The target was an HNH nuclease domain-containing protein from a marine sediment metagenome, possibly a single domain of it: MSKKYKGLKRTPRDKTLDDLQRRYIRLISGGYCKRCGEYVGERMIEVAHIYRRNRKTVRWDFRNVYPLCKDNPLTGRKGCHYQLDSDPIKMASFLYDVLTTEEVEDLQRLANMTIKDYPIDREKIKAELKEKIRLLEV

The starting binder was an antibody Fv, made of a VH and a VL chain: VH: EVQLVESGGVVVQPGGSLRLSCAASGFTLSDYHMSWVRQAPGKGLEWVSLITRVTGFTYYADSVKGRFTISRDNSKNSLYLQMSSLRAEDTALYYCASVELISERPRAFYMDVWGKGTTVTVSS VL: DIQMTQSPSSLSASVGDRVTITCQASQVNVESLNWYQQKPGKAPKLLIYDASKLHTGVPSRFSGSGSGTDFTFTISSLQPEDIATYYCQQNFFNPITFGPGTKVDIK

Folding the sequences together gives this model.
């Protein structure tokens, strides 16, 4: 079969969605860490996942991702991203600062499902992220 | 009935210090983010500070950063604002307010219960 | 920091008139906006949250709309008890910012 027109549209890959999400999260952060509230500049902001990226049901869910500061190599200070990733109690405490109990329960429920039981629409996620970025860049 | 009552507002000299208190009744203060908002005479509302309910992280407006410290004492169900290096422009009615999260909009909130305020006057 | 403006700064209208107040943010990344009413000598009271949602017990003559940088608050039929100053407030990321307020009076 000829591929002159690239065939039917392929499902977006993880990297494509990750890159769009990173761009969006850094733009809306304004360079501020969501946990400590300090201005660090957008380049020093990392995309932190509450449930790790292998949880595909929630990987691109806006309740699951936050702009957090990265480690400062000049001072040796560990950033909020590292601090939360390395301490489950700190992670849980942060989650209840930014989400309601109902939202935490829903996120947990979805994160414990498989893609088979909770299929995600990658084209919809891509379209939503592109639109959100477009509105911020106008 | 739920209520917030501020106290401690007085007349103070420029460069002085003052601690405001906010007592909560009818609800557990540590279940909510808590905030201070001020209003200078004849002026609009200005957000001052917020403390988060679980981690206790603190945030400040640029105009007060480094001079004001928000804190709470859960055993007394009370919120505090420690003010130092006071300036004339800090003269205002100071409100405390409880903060509700918006369940359909993660990371967003509104201020729900407000006190009546306590007046701080910075004057020589 | 996100700067907020409101228009008009004050207005007078007759009972029954439609009143419209606008709020503008200096950045396009305001995702949530609230509207508060402050009657003379009283603490502020939430009317509208998340741009368009009525808080419990708020009369239906109050409404809100908008997104991005431009937001609108409307009183469909002004009542005498609506004499107040109205504030928009954004709370996206630090810092939190109120608009300067719009004073509404009855002619």
């Amino acid at each position: 079969m000829s591929k002159k027109y690239k065939g039917l549209k392929r499902t977006p890959r993880d990297k494509t969605l990750d890159d769009l999400q990173r761009r969006y999260i850094r733009l809306i952060s304004g360079g501020y860490c969501k946990r400590c509230g300090e201005y660090v500049g957008e380049r020093m902001i990392e995309v932190a996942h509450i449930y790790r990226r292998n949880r595909k049901t929630v990987r691109w869910d806006f309740r699951n991702v936050y702009p957090l500061c990265k480690d400062n190599p000049l001072t040796g200070r560990k950033g909020c991203h590292y601090q939360l990733d390395s301490d489950p109690i700190k992670m849980a405490s942060f989650l209840y600062d930014v989400l309601t109990t109902e939202e935490v329960e829903d996120l947990q429920r979805l994160a414990n499902m498989t893609i088979k039981d909770y299929p995600i629409d990658r084209e919809k996620i891509k379209a939503e992220l592109k639109e959100k970025i477009r509105l911020l860049e106008v | 009935e739920v209520q917030l009552v501020e106290s401690g507002g007085v007349v103070v000299q420029p460069g002085g210090s003052l601690r405001l208190s906010c007592a909560a009744s009818g609800f557990t203060l540590s279940d909510y983010h808590m905030s201070w908002v001020r209003q200078a005479p004849g002026k609009g509302l200005e957000w001052v500070s917020l403390i988060t309910r679980v981690t206790g992280f603190t945030y400040y407006a640029d105009s007060v950063k480094g001079r004001f410290t928000i804190s709470r004492d859960n055993s007394k169900n009370s919120l505090y604002l420690q003010m130092s290096s006071l300036r004339a422009e800090d003269t205002a009615l100071y409100y405390c307010a409880s903060v509700e999260l918006i369940s359909e909009r993660p990371r967003a909130f509104y201020m729900d219960v407000w006190g009546k305020g306590t007046t701080v006057t910075v004057s020589s | 920091d996100i700067q907020m403006t409101q228009s008009p700064s004050s207005l007078s209208a007759s009972v029954g008139d439609r009143v419209t107040i606008t709020c503008q943010a200096s950045q396009v990344n305001v995702e949530s906006l609230n509207w508060y009413q402050q009657k003379p000598g009283k603490a502020p009271k939430l009317l509208i949250y998340d741009a368009s949602k009525l808080h419990t017990g708020v009369p239906s003559r109050f409404s809100g709309s908008g997104s991005g940088t431009d937001f609108t608050f409307t009183i469909s039929s002004l009542q005498p008890e609506d004499i107040a100053t109205y504030y928009c407030q954004q709370n996206f990321f630090n810092p939190i910012t109120f608009g300067p307020g719009t004073k509404v009076d009855i002619k």

The site combined helices and loops. The VH CDRs gathered around the target's helical S93, Y96 and D97, the adjoining loop residues L99 and T100, and a second loop running through K34 to E38. VL reached the target's Y24, I28, S29, K34 and L136. Residues are numbered sequentially along each chain, not by an antibody numbering scheme.

All structures and outcomes described here came from computation, and none was measured in an experiment. Each variant made one swap in the template, meaning the best design up to that point, and was compared with it.

The first variant was VL V28→D, in CDR-L1, where the valine rested against the target's L136. Predicted affinity was lower. The aspartate could not be placed reliably, but a charge beside a leucine would probably pay for shedding water and gain little in return. The template kept V28.

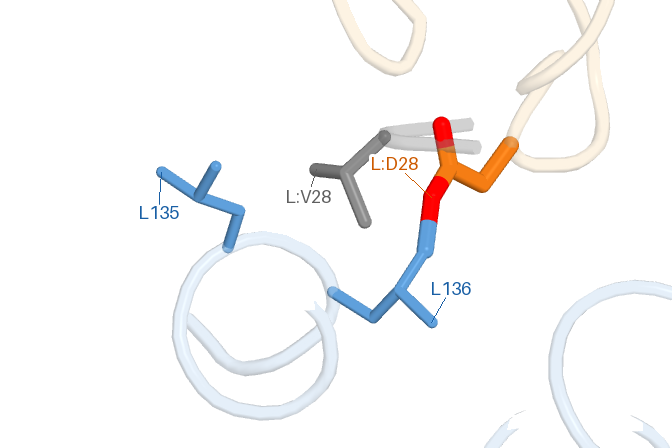
VL V28→D beside the target's L135 and L136, with the old side chain in gray, the new one in orange and the target's residues in blue. Only one of the repeated predictions is pictured each time, with dashes for its possible hydrogen bonds; a bond that most other predictions lack is treated as absent in the text.

VH F57→G removed a CDR-H2 ring that lay against the target's R35 and C36. The modelled interaction got much weaker, and F57 stayed. The variant's geometry was uncertain. Glycine has no side chain to cover that loop, and it may also have loosened CDR-H2.

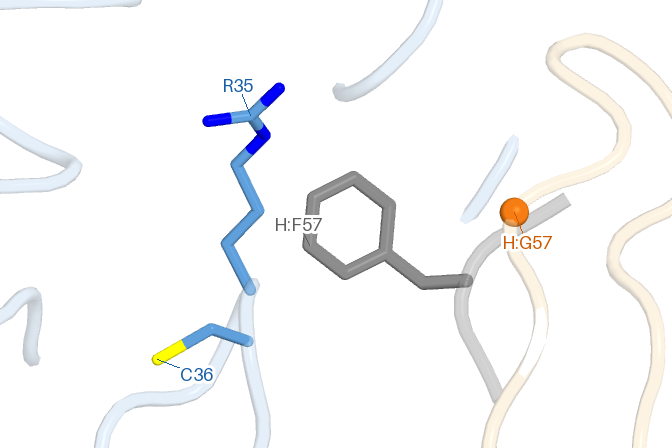
VH F57→G next to the target's R35 and C36.

In CDR-H3, VH L101 nestled against the target's L99 and T100, and the next variant tried L101→K. Predicted affinity fell, so the swap was dropped. The lysine still touched T100 and formed a salt bridge with the target's E103, but it lost L99. An exposed ion pair was apparently a poor trade for leucine's nonpolar contact.

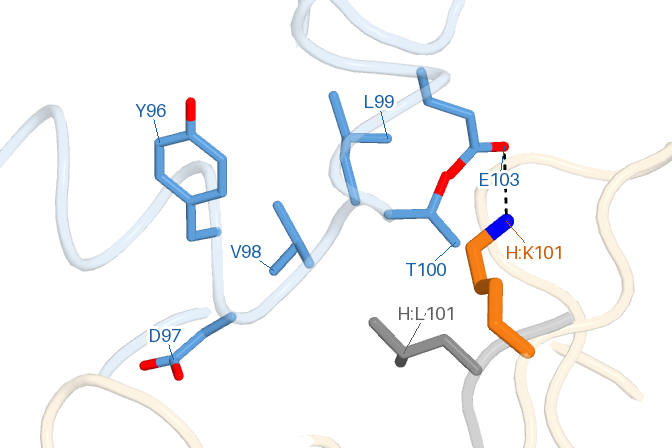
VH L101→K with the target's Y96 through T100 and E103.

VH L101→T put a shorter, polar side chain in place of the same leucine, beside the target's L99 and T100. This also weakened the modelled interaction, and the template kept L101. No dependable structure emerged, but the threonine and lysine results together suggested that the position needed a fairly large hydrophobic group.

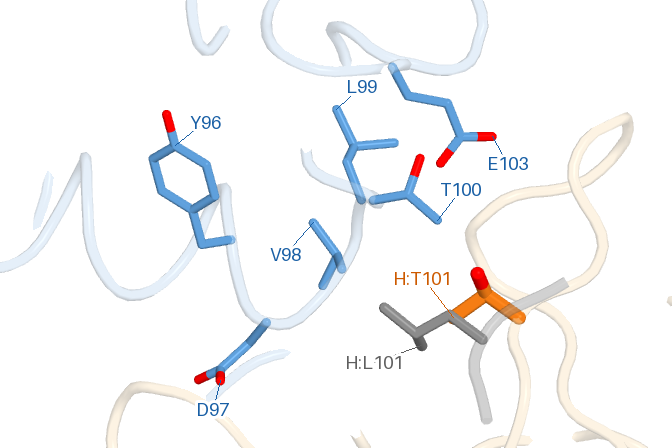
VH L101→T with the target's Y96 through T100 and E103.

One step along CDR-H3, VH I102→F replaced an isoleucine that only grazed the target's E103. Predicted affinity was essentially unchanged, and the swap was not adopted. The ring merely brushed the target's T100 and E103, while VL F93 picked up a contact with the target's V98. Position 102 seemed too peripheral for the extra bulk to matter.

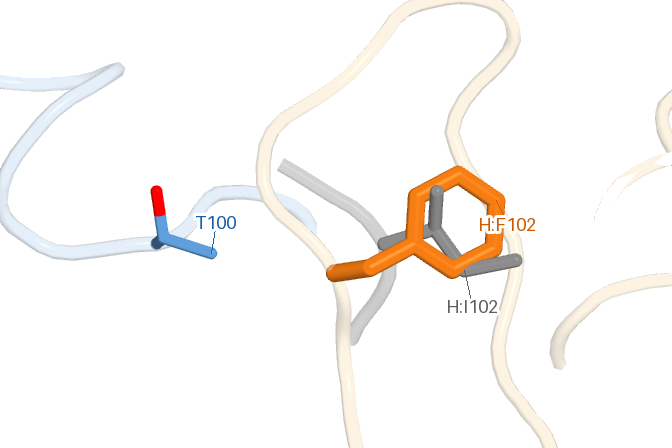
VH I102→F near the target's T100.

VH R53→E reversed the charge of a CDR-H2 arginine that hydrogen-bonded to the backbone of the target's Y96 and L99. The result was a far weaker modelled interaction, and R53 was retained. The glutamate's position was unresolved, so the explanation rests on chemistry. Arginine can donate hydrogen bonds to the carbonyls exposed at the end of a helix. Glutamate cannot, and it may also have been repelled by the target's nearby D97.

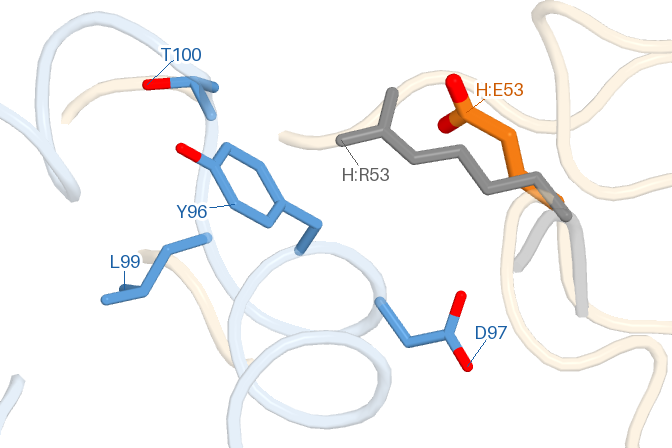
VH R53→E facing the target's Y96, D97, L99 and T100.

VL F92→I exchanged a CDR-L3 ring that leaned on the target's I28 for a smaller aliphatic group. Predicted affinity stayed about level, and the template was left alone. The isoleucine made only glancing contact with I28, which suggested that the ring's closer fit had contributed little.

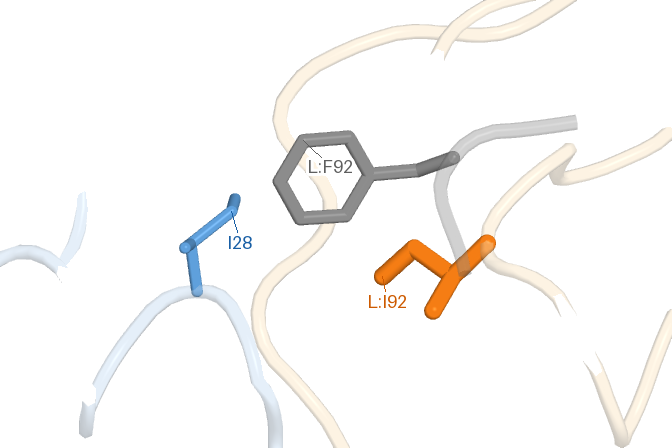
VL F92→I beside the target's I28.

Back in CDR-H2 came VH T55→L. The threonine touched the target's S93 and D97, hydrogen-bonding to D97 through both its backbone and its hydroxyl. Predicted affinity dropped sharply, and the swap was discarded. The model gave no trustworthy arrangement for the leucine. It has no hydroxyl to offer the aspartate, and its greater size may have crowded the helix.

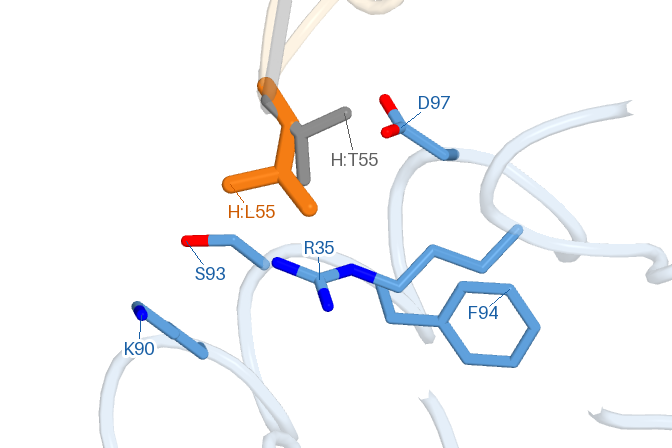
VH T55→L among the target's R35, K90, S93, F94 and D97.

VH E104→G removed an acidic CDR-H3 side chain from a position that made only faint contact with the target's E103. The modelled interaction got stronger, and this variant became the template. The glycine's backbone hydrogen-bonded to E103, and the surrounding contacts shifted. VH L101 and R107 both reached the target's V98, and VH P106 met the target's Y66, although R107 gave up its hydrogen bond to the backbone of the target's V65. Relief of charge repulsion, a more pliable loop, or both could have accounted for the gain.

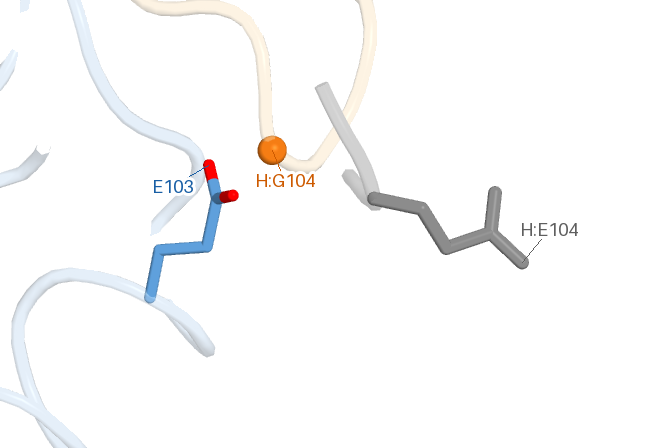
VH E104→G next to the target's E103.

VH G104→R then placed a positive charge on the residue whose backbone now bonded to the target's E103. Predicted affinity was lower, so G104 remained. The backbone hydrogen bond survived, but the arginine formed no salt bridge, and VH R107 lost contact with the target's V98. Since long side chains of either charge fared worse than glycine, its small size or backbone freedom probably mattered more than charge alone.

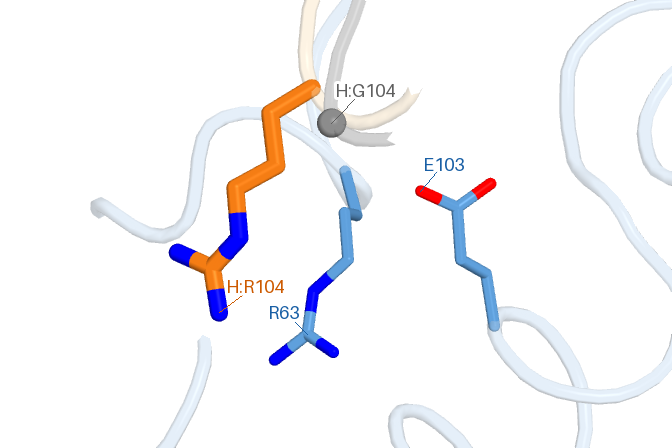
VH G104→R with the target's R63 and E103.

The neighboring swap, VH S103→F, enlarged a CDR-H3 serine that scarcely reached the target's E103. Predicted affinity rose, and the template took on F103 alongside G104. The ring settled against the target's E102 and E103, and this model also showed a salt bridge between VH K65, in the framework, and the target's E38. Glutamates have nonpolar stems beneath their charged tips, and the phenylalanine probably covered surface that serine was too short to reach.

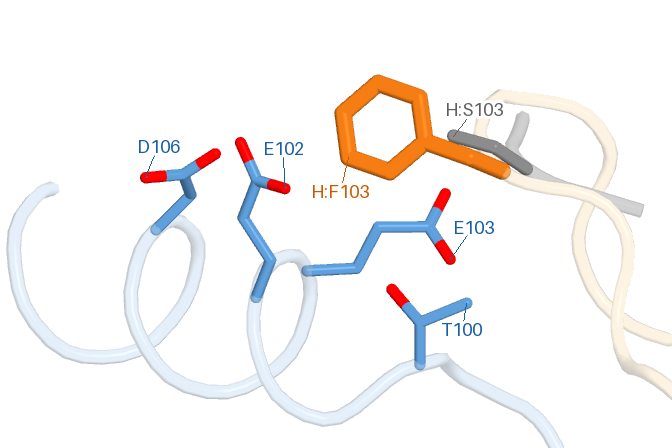
VH S103→F with the target's T100, E102, E103 and D106.

VH V54→A trimmed a CDR-H2 valine that sat against the target's S93 and Y96 and hydrogen-bonded through its backbone to D97. This strengthened the modelled interaction, and A54 joined the template. Alanine kept all of those contacts. In addition, VH R53 gained a hydrogen bond to the target's T101, and VH L101 came into contact with D97. The smaller side chain may have let the binder seat more snugly on the helix.

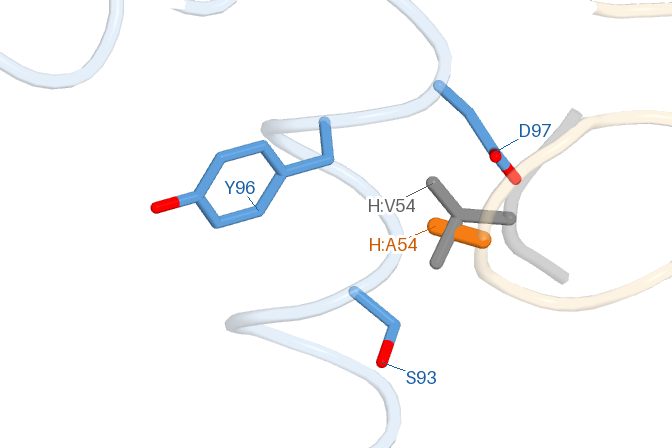
VH V54→A against the target's S93, Y96 and D97.

VL P95→F changed a CDR-L3 proline that had no consistent contact with the target. Predicted affinity declined, and P95 was kept. The phenylalanine found no steady partner either. VL F92 and F93 gained contacts with the target's Y32 and K34, respectively, but VH Y59, L101 and P106 lost their packing against the target's R35, D97 and Y66. The effect was presumably indirect, with the proline helping to hold a loop shape that suited both chains.

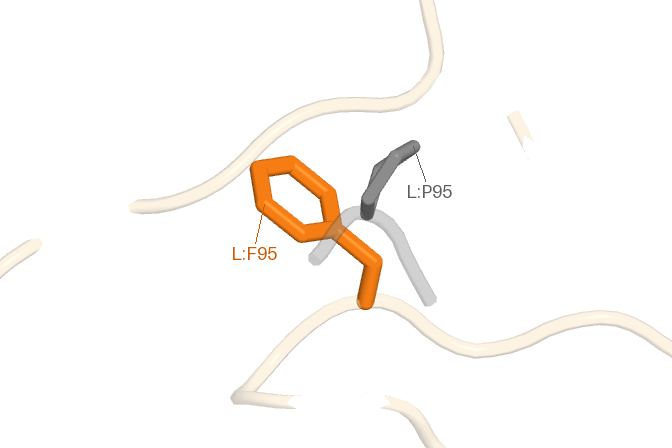
VL P95→F, with no target residue close enough to be drawn.

VH T52→K lengthened a CDR-H2 residue that both touched and hydrogen-bonded to the target's D97. The modelled interaction became much weaker, and the template kept T52. The lysine still touched D97, but it lost the hydrogen bond and made no salt bridge. VH Y59 shifted from the target's R35 to G37, and VH R107 gained contacts with the target's V65 and Y66. VH R53 lost its bond to the target's T101, and VH L101 slipped off the target's V98. A short, well-placed hydroxyl apparently suited this aspartate better than a long chain of opposite charge.

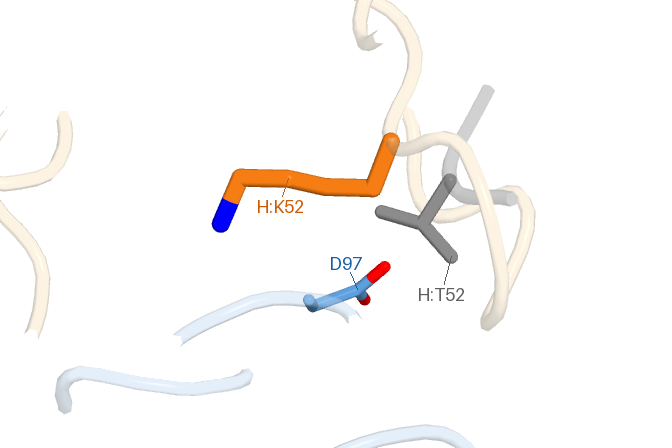
VH T52→K beside the target's D97.

The best design overall carried VH V54→A, S103→F and E104→G, with VL unchanged. Its predicted affinity was far higher than that of the starting Fv, and its interface was modelled with confidence. Its sequence was: VH: EVQLVESGGVVVQPGGSLRLSCAASGFTLSDYHMSWVRQAPGKGLEWVSLITRATGFTYYADSVKGRFTISRDNSKNSLYLQMSSLRAEDTALYYCASVELIFGRPRAFYMDVWGKGTTVTVSS VL: DIQMTQSPSSLSASVGDRVTITCQASQVNVESLNWYQQKPGKAPKLLIYDASKLHTGVPSRFSGSGSGTDFTFTISSLQPEDIATYYCQQNFFNPITFGPGTKVDIK

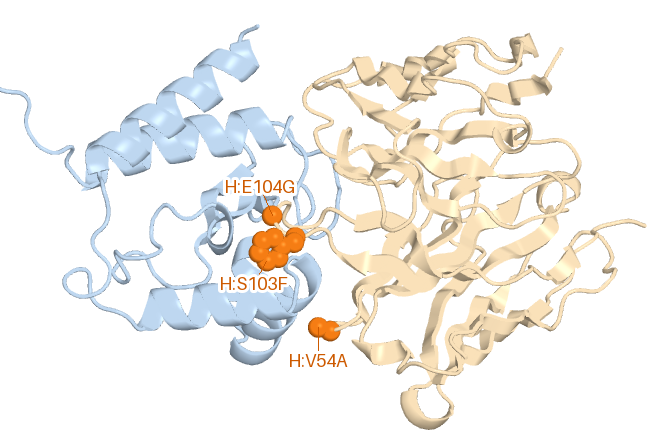
The whole final complex, with the target in pale blue, the binder in pale orange and the side chains that differ from the start as orange spheres.

Taken together, the predictions favored an interface centered on the target's D97 and the end of its helix. That region suited small hydroxyl-bearing residues at VH 52 and 55, an arginine at VH 53 to bond to the target's backbone, and a compact alanine at VH 54. Around this core, the models preferred an aromatic ring at VH 57 over the target's R35 and C36, leucine at VH 101 along D97 to T100, phenylalanine at VH 103 over E102 and E103, and glycine at VH 104. VH H33, Y59, P106 and R107 also contacted the target, but were never varied. VH 102 and VL 92 each tolerated another hydrophobic residue without predicted benefit.

The predictions argued against long side chains at VH 52, 55 and 104, an acid at VH 53 or VL 28, a polar residue at VH 101, and loss of the ring at VH 57 or the proline at VL 95. Although this surface was acidic, none of the added positive charges raised predicted affinity. The models favored close fit and well-placed hydrogen bonds over simple charge matching.